# Designing a nanobody against sunflower glutathione S-transferase T3-like

The target is a glutathione S-transferase T3-like protein from the sunflower, Helianthus annuus, and the sequence used may be just one domain of it.

Target sequence: MTSAKWTKVQEEALAKAWVHCSTNKKKGNQQNRDSFWRKILDHFNATVGGSNRTVHQVRSKWNPILTKINFFNGLYQQADRTRGSECKDLDVMKVALKEFKERFPNGFQHVEAWEVVRKHDKWAQVPLLGEEGEGSA

The site is mostly helical. It includes the target's basic R33 and R59, aromatic W18, F36 and W123, and polar N63, N70 and N73, along with a loop carrying L128 and L129.

The binder is a nanobody of 116 residues, with three binding loops (CDR1, CDR2 and CDR3) on a supporting framework. Numbering runs sequentially along each chain and follows no antibody scheme.

Starting nanobody: QVQLVESGGGLVQPGGRLRLSCAASGFLDFPLAMQWYRQSPGTERELVAAIKMLSFKTDYGDSVKGRFTISRDNAKTTVYLEMNSLKPEDTATYYCSAKDIFEKYWGRGTQVTVSS

Modelled complex:
Amino acid sequence: MTSAKWTKVQEEALAKAWVHCSTNKKKGNQQNRDSFWRKILDHFNATVGGSNRTVHQVRSKWNPILTKINFFNGLYQQADRTRGSECKDLDVMKVALKEFKERFPNGFQHVEAWEVVRKHDKWAQVPLLGEEGEGSA
Amino acid sequence: QVQLVESGGGLVQPGGRLRLSCAASGFLDFPLAMQWYRQSPGTERELVAAIKMLSFKTDYGDSVKGRFTISRDNAKTTVYLEMNSLKPEDTATYYCSAKDIFEKYWGRGTQVTVSS
């Protein structure tokens, strides 16, 4: 049960907050899960001009969205890799949306948040090998 | 709670092939990267392959480049390791790992033995 519906503008703001906080290196390795999500809530509230959302509510909203974004992005990249020479970005998007709907009948409902997440290539900045990267341990 | 379950290990002859799978579940936070490690008795655990879950960017240890391929399932948090041209030196316990922003998680491992 939530206190209010989430709008697309709010989902986009949550995506921006998550990307900002996930890629912003700050003091040491002392970030924990509660501190991370409090920073996300603070950033979200600054973006939308305040809210009655709690840390738990923003985390509970975002994690399922990110799971769906991950699946959709995989479909988008697969469609992009296999596109014909005359296929446009919009055609790739249509394929990915159709394939998503085959698994999830309600369709992909987080395009605005996905655009935020995929445009921010700081995901490529996360150390891949895990053992030696700065801040990855 | 997070669980990583490896499968697909076994005994194979030199030059053979195996496909390992790692099924992941129970994450509170979305995993950003998943990896395969291996360890032989008396050696340090070494990174074999890694994949970033959103970008699909991959990386490999030098000893397996060109022979092994890491990939992921489009729909599930599952990764695979396709192992081709297997050598006796590839004999090890292979471990799946996953990393979110906060922690690294490990599977129980699956044995791969390459022997005539």

Every structure and every change in binding described here comes from computation, not from measurement. Each round makes one or two swaps in the working design, the best nanobody so far, and is compared with it.

## Round 1: D59Y and Y105F

What happens when CDR2 takes D59Y and CDR3 takes Y105F?

Predicted affinity stays about the same, and neither swap is kept. The binder's D59 lies against the target's L128 and L129, while tyrosine retains only L128. Position 105 just grazes the target's R33 either way. The binder's E103 gains a salt bridge to R33 as some contacts with the target's W123 disappear, so gains and losses may cancel.

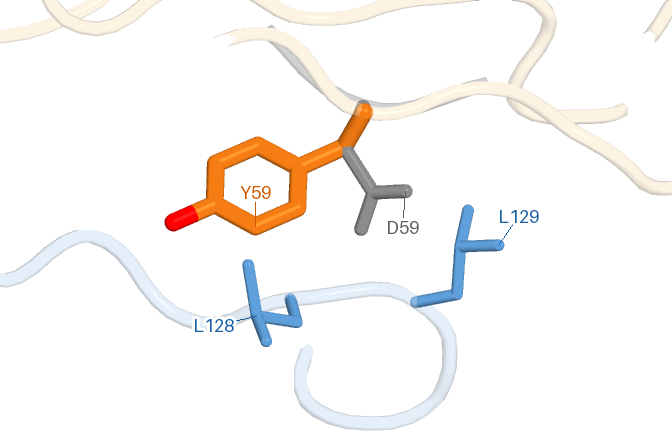
D59Y beside the target's L128 and L129, with the old side chain in gray, the new one in orange and target residues in blue. The close-ups each come from a single predicted structure, whose polar contacts are dashed; the discussion ignores those that don't recur across predictions.

## Round 2: K57Q

Does removing a positive charge from CDR2 with K57Q matter?

The variant ranks about level, so K57 stays. This lysine only brushes the target's A124 and L128, and glutamine brushes A124 alone. The binder's K104 picks up a salt bridge with the target's E132, without evident benefit.

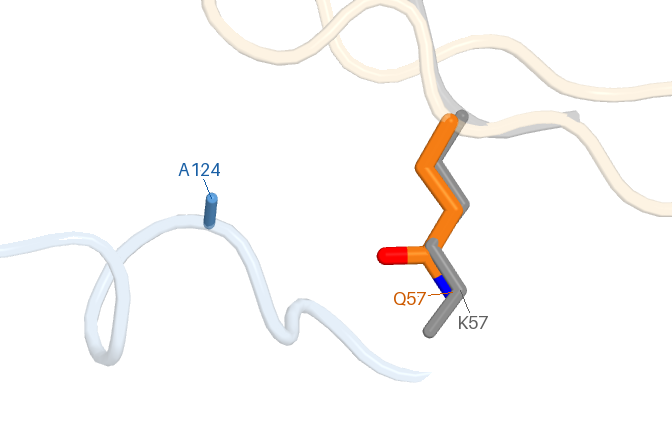
K57Q near the target's A124.

## Round 3: L32I

How does L32I, which moves a side-chain branch in CDR1, fare?

The predicted effect is negligible, and the swap is dropped. Leucine rests on the target's W18 and W123, isoleucine on W123 only. The binder's K52 also loses its hydrogen bond to the W123 backbone, so neither lost contact seems essential here.

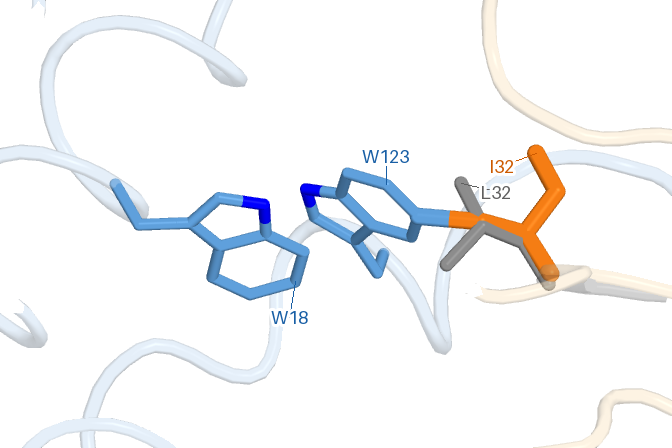
L32I with the target's W18 and W123.

## Round 4: K52T and K99N

What follows from replacing two lysines, through K52T in CDR2 and K99N in CDR3?

The pair is predicted to diminish binding and is discarded. The binder's K52 hydrogen-bonds to the target backbone at W123, A124 and V126 and lies along L128, whereas K99 has no consistent contact. Threonine may be too short for that reach, but the variant cannot be placed reliably, and either swap could be responsible.

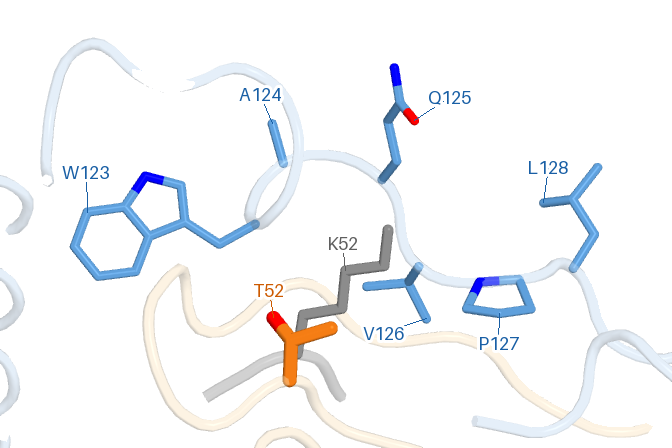
K52T beside the target's W123 through L128.

## Round 5: L54F and S55G

What do the neighboring CDR2 swaps L54F and S55G do?

Predicted affinity increases, and both enter the working design. The binder's L54 touches the target's N70 and W123, with a backbone hydrogen bond to N73. Phenylalanine spreads over N70, N73, V117, R118, W123 and A124, while position 55 remains at the fringe, near Q77. The broad ring plausibly fills this patch better, and glycine may let the loop adjust, but their shares cannot be separated.

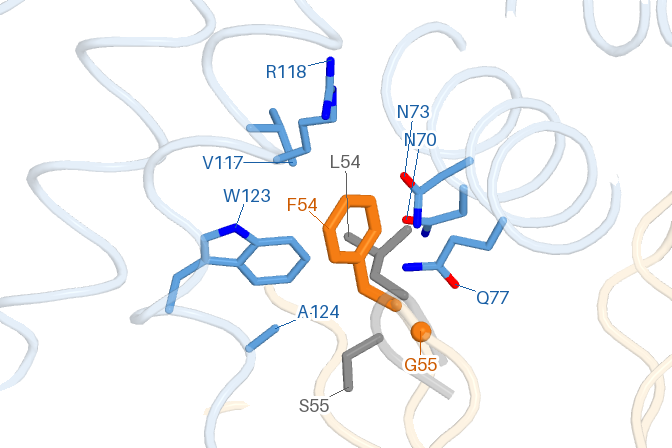
L54F and S55G among the target's N70, N73, Q77, V117, R118, W123 and A124.

## Round 6: F54Y and K57S

How does CDR2 respond to F54Y together with K57S?

This variant ranks far lower and is set aside. In the working design, F54 covers the patch around the target's W123, and K57 now leans on L128. Tyrosine adds a hydroxyl that may be awkward to bury, and serine has little reach. With no dependable model of the new complex, these explanations are tentative.

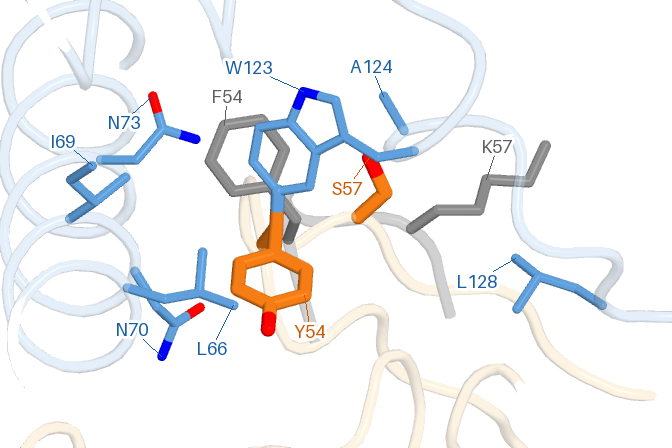
F54Y and K57S with target residues including N70, N73, W123 and L128.

## Round 7: F30L and F54Y

What if F54Y is paired with F30L in CDR1?

The predicted effect is strongly negative, so both phenylalanines stay. The binder's F30, initially against the target's L66, T67 and N70, is modelled at this stage against W18, S22, F36 and I40. Leucine offers less nonpolar surface, but again no trustworthy pose emerges. The recurrence of F54Y casts suspicion on it without clearing F30L.

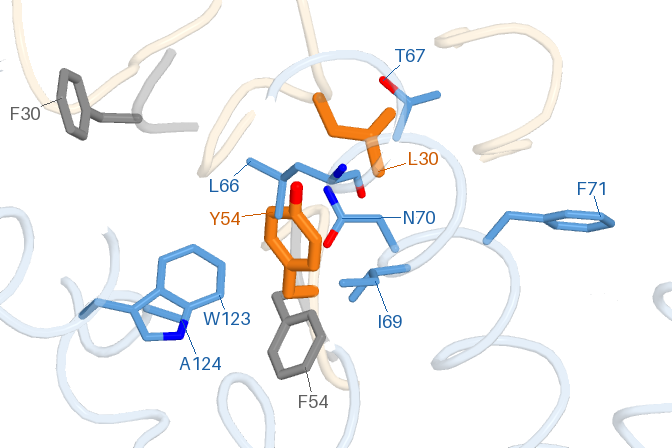
F54Y and F30L, with the variant laid onto the earlier design's pose, near target residues including L66, N70, F71 and W123.

## Round 8: I101H

What comes of putting a polar ring into CDR3 with I101H?

The swap is predicted to boost binding greatly and joins the working design. Isoleucine sits against the target's K25 and F36. Histidine keeps both, and also packs against S22 and hydrogen-bonds to it. A ring that can both pack and bond seems well matched to this partly polar spot. Elsewhere, the binder's F30 reaches the target's W123 and its N74 bonds to the F71 backbone, which may contribute. As the only swap made, I101H earns the credit.

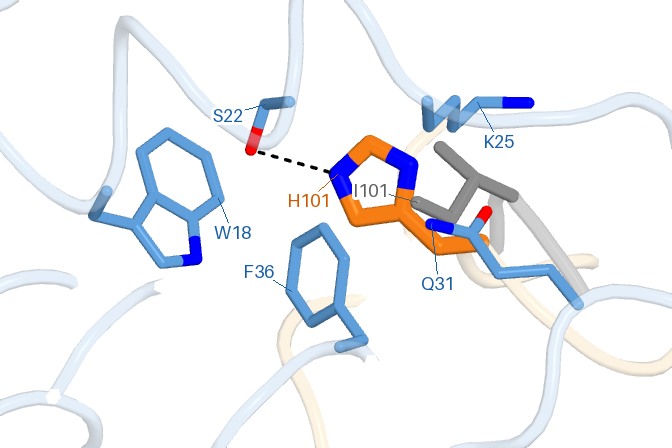
I101H with the target's W18, S22, K25, Q31 and F36.

## Round 9: D29Y and T58L

How do D29Y in CDR1 and T58L in CDR2 affect the design?

Predicted affinity decreases sharply, and neither is retained. The binder's D29 forms a salt bridge with the target's R33 and a hydrogen bond with W37. Uncharged tyrosine gives up both and lies against L66, and the binder's F30 and L32 leave the target's W123. Position 58 merely loses a faint touch on L128, making the missing acid the likelier cause.

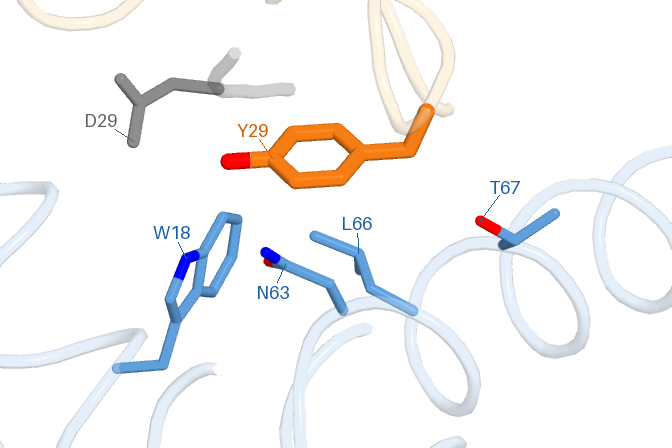
D29Y near the target's W18, N63, L66 and T67, with the old binder laid onto the new pose.

## Round 10: M53N and D59I

Where do M53N and D59I, both in CDR2, leave the design?

It ranks much lower, so the working design stands. The binder's M53 makes a backbone hydrogen bond to the target's N70, which asparagine scarcely touches. Isoleucine at 59 keeps the target's L128 but trades L129 for E131, and the binder's L47 also loses L129. The loop may have shifted, though neither swap can be singled out.

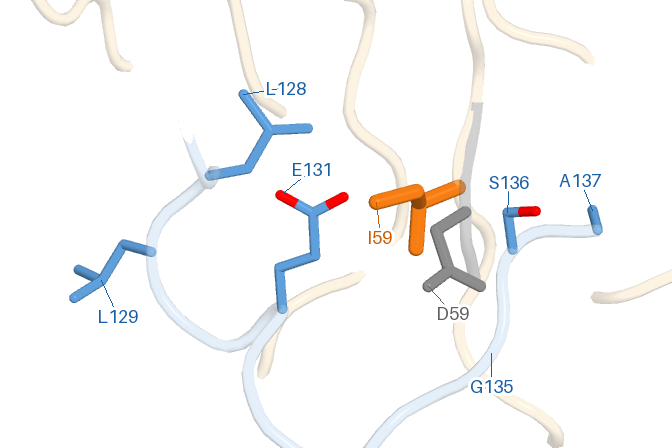
D59I with target residues including L128, L129 and E131.

## Round 11: L28A and P31I

What is the result of L28A and P31I in CDR1?

The predicted effect is positive, and both are carried forward. Position 28 bonds to the target's N63 through its backbone, which alanine does just as leucine did. Position 31 has no consistent contact before or after. The contacts do not explain the gain, although replacing a rigid proline could help the loop settle.

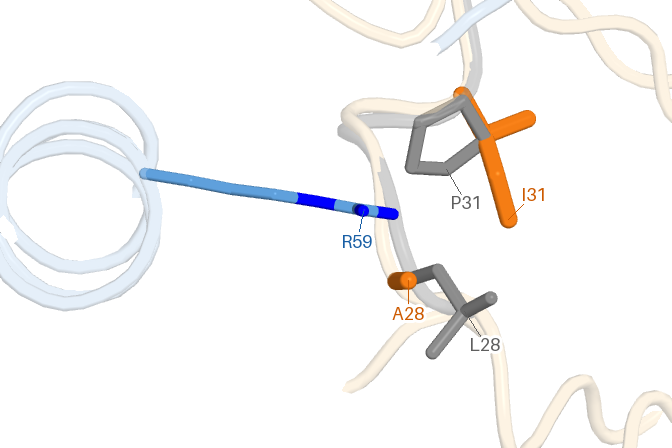
L28A and P31I, with the target's R59.

## Round 12: F102D and K104N

What happens when F102D and K104N make CDR3 more negative?

The design ranks lower, and the swaps are left behind. The binder's F102 lies across the target's N32, R33 and F36, and aspartate exchanges all of this for a salt bridge with K25. Position 104 stays clear of the target. The new charge pair probably cannot repay the loss of the ring's packing.

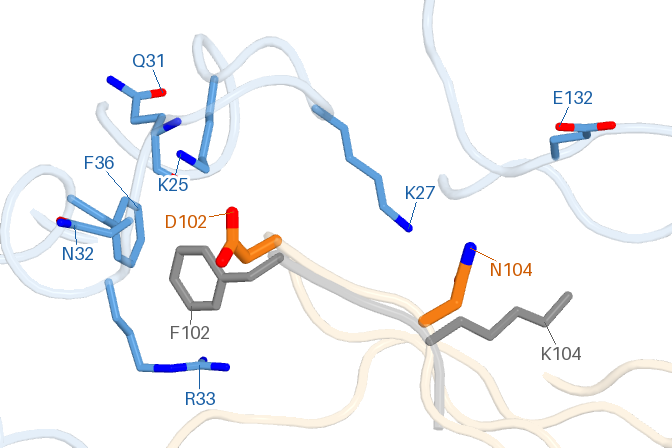
F102D and K104N with target residues including K25, N32, R33 and F36.

## Round 13: F54I and H101W

How do F54I in CDR2 and H101W in CDR3 fare together?

They are predicted to diminish binding severely and are not adopted. Isoleucine keeps the target's N70 and W123 but gives up N73, V117 and R118. Tryptophan, perhaps too bulky for histidine's place, loses the target's S22 and F36, and holds only K25, by packing and a backbone hydrogen bond. Either change could account for the drop.

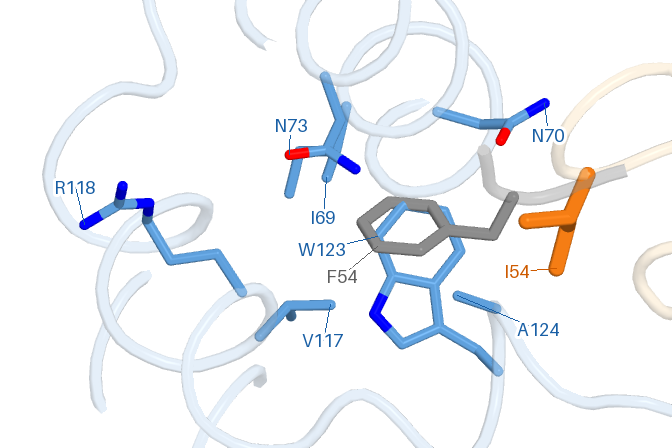
F54I with target residues including N70, N73, V117, R118 and W123.

## Round 14: F54Y and K99W

What does F54Y do alongside K99W in CDR3?

Predicted affinity falls steeply, leaving the working design unchanged. Tyrosine hydrogen-bonds to the target's N73 but loses R118. Tryptophan packs against the target's V126 and P127, which lysine only skims, while the binder's N74 loses its bond to the F71 backbone. Every pairing with F54Y so far has ranked far lower, suggesting that the hydroxyl fits poorly despite this new bond.

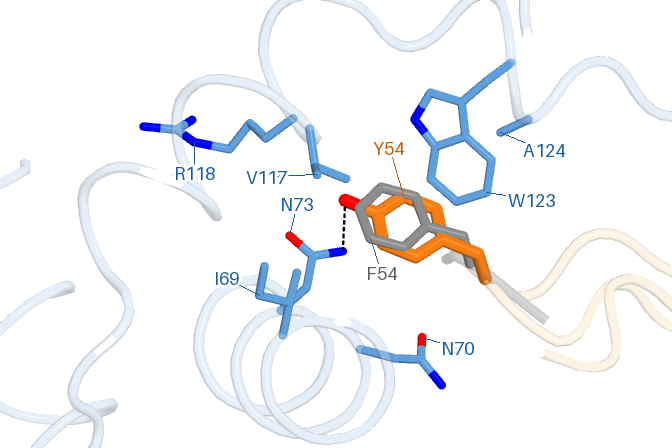
F54Y with target residues including N70, N73, V117, R118 and W123.

## Round 15: F54L and D59E

What if CDR2 regains its original leucine through F54L and also takes D59E?

The variant ranks far lower and is passed over. Leucine reaches the target's N70, V117 and W123 but misses N73 and R118. Glutamate keeps aspartate's charge and its contacts with the target's L128 and L129. That points toward the lost ring, although D59E is not tested alone.

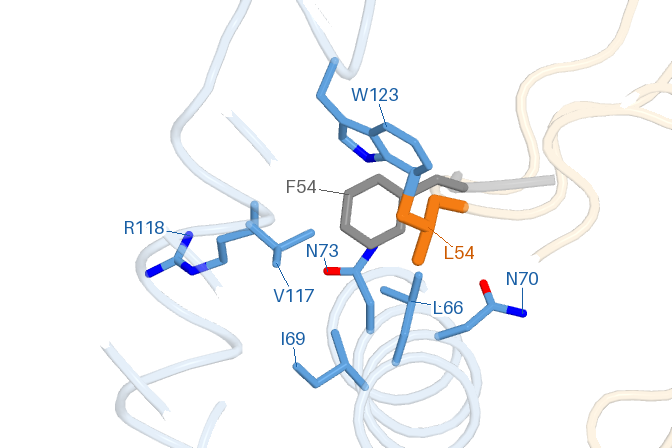
F54L with target residues including N70, N73, V117, R118 and W123.

## Round 16: A28P and G55S

What is the effect of A28P in CDR1 combined with G55S in CDR2?

The predicted effect is negative, so A28 and G55 remain. Proline preserves the backbone hydrogen bond to the target's N63, and serine, like glycine, hardly meets Q77. However, the binder's M53 loses its backbone bond to the target's N70. Both swaps restrict the backbone, which may make the loops harder to fit.

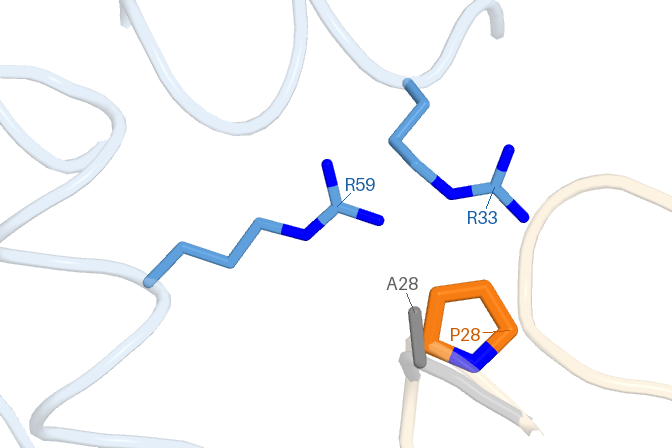
A28P near the target's R33 and R59.

## Round 17: A28D and D29Y

What happens when A28D and D29Y move CDR1's acid along by one position?

Predicted affinity decreases greatly, and both swaps are rejected. Tyrosine packs against the target's R33, F36 and W37 and bonds to the R33 backbone, but D29's salt bridges to R33 and R59 are gone. The new D28 does not replace them and loses the bond to N63. The binder's H101 also parts from the target's S22 and F36. As in round 9, the acid appears to matter at position 29 itself.

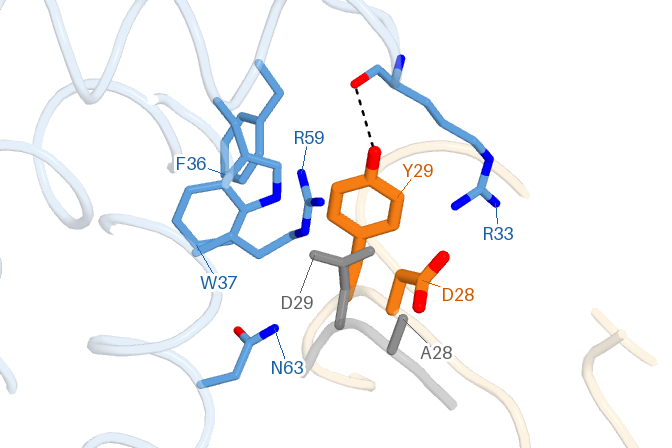
D29Y and A28D with the target's R33, F36, W37, R59 and N63.

## The final design

The best design overall is the one from round 11, carrying L28A, P31I, L54F, S55G and I101H. It ranks far higher than the starting nanobody, and its interface is predicted with confidence.

Final nanobody: QVQLVESGGGLVQPGGRLRLSCAASGFADFILAMQWYRQSPGTERELVAAIKMFGFKTDYGDSVKGRFTISRDNAKTTVYLEMNSLKPEDTATYYCSAKDHFEKYWGRGTQVTVSS

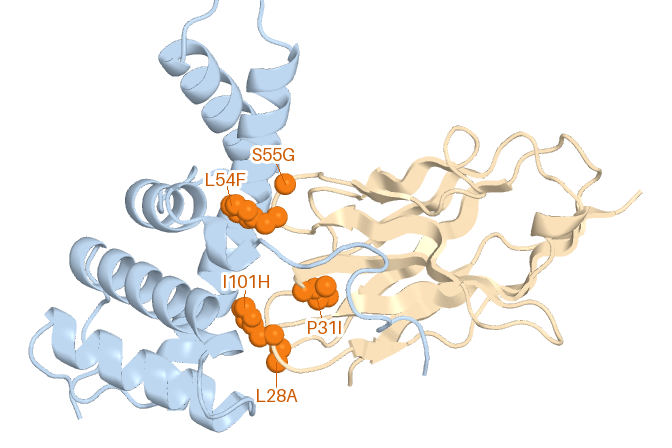
The whole final complex, with the target in pale blue, the binder in pale orange and side chains that differ from the start as orange spheres.

## What this target wants from a binder

The predictions favor histidine at binder position 101, hydrogen-bonding to the target's S22 while packing against K25 and F36. This is the one gain traced to a single swap. They also favor phenylalanine at 54, spanning the target's N70, N73, V117, R118 and W123, with a flexible glycine at 55.

The target's basic patch is best met by acids. The binder's D29 pairs with the target's R33 and R59, and its D100 and E103 also engage R33 in the final model. Nonpolar packing completes the interface: binder F102 on target N32, R33 and F36, binder F30 and L32 on target W123, and binder L47 and CDR2 along the target's L128–L129 loop. Binder positions 28 and 53 bond through their backbones, and a small alanine suffices at 28.

The predictions argue against tyrosine or nonaromatic side chains at binder position 54, tyrosine at 29, tryptophan at 101, aspartate at 102, proline at 28 and a shortened K52. Each of these warnings rests on paired swaps, so the blame is inferred. Across the rounds, a new hydrogen bond or salt bridge looks most useful when it preserves the packing already in place.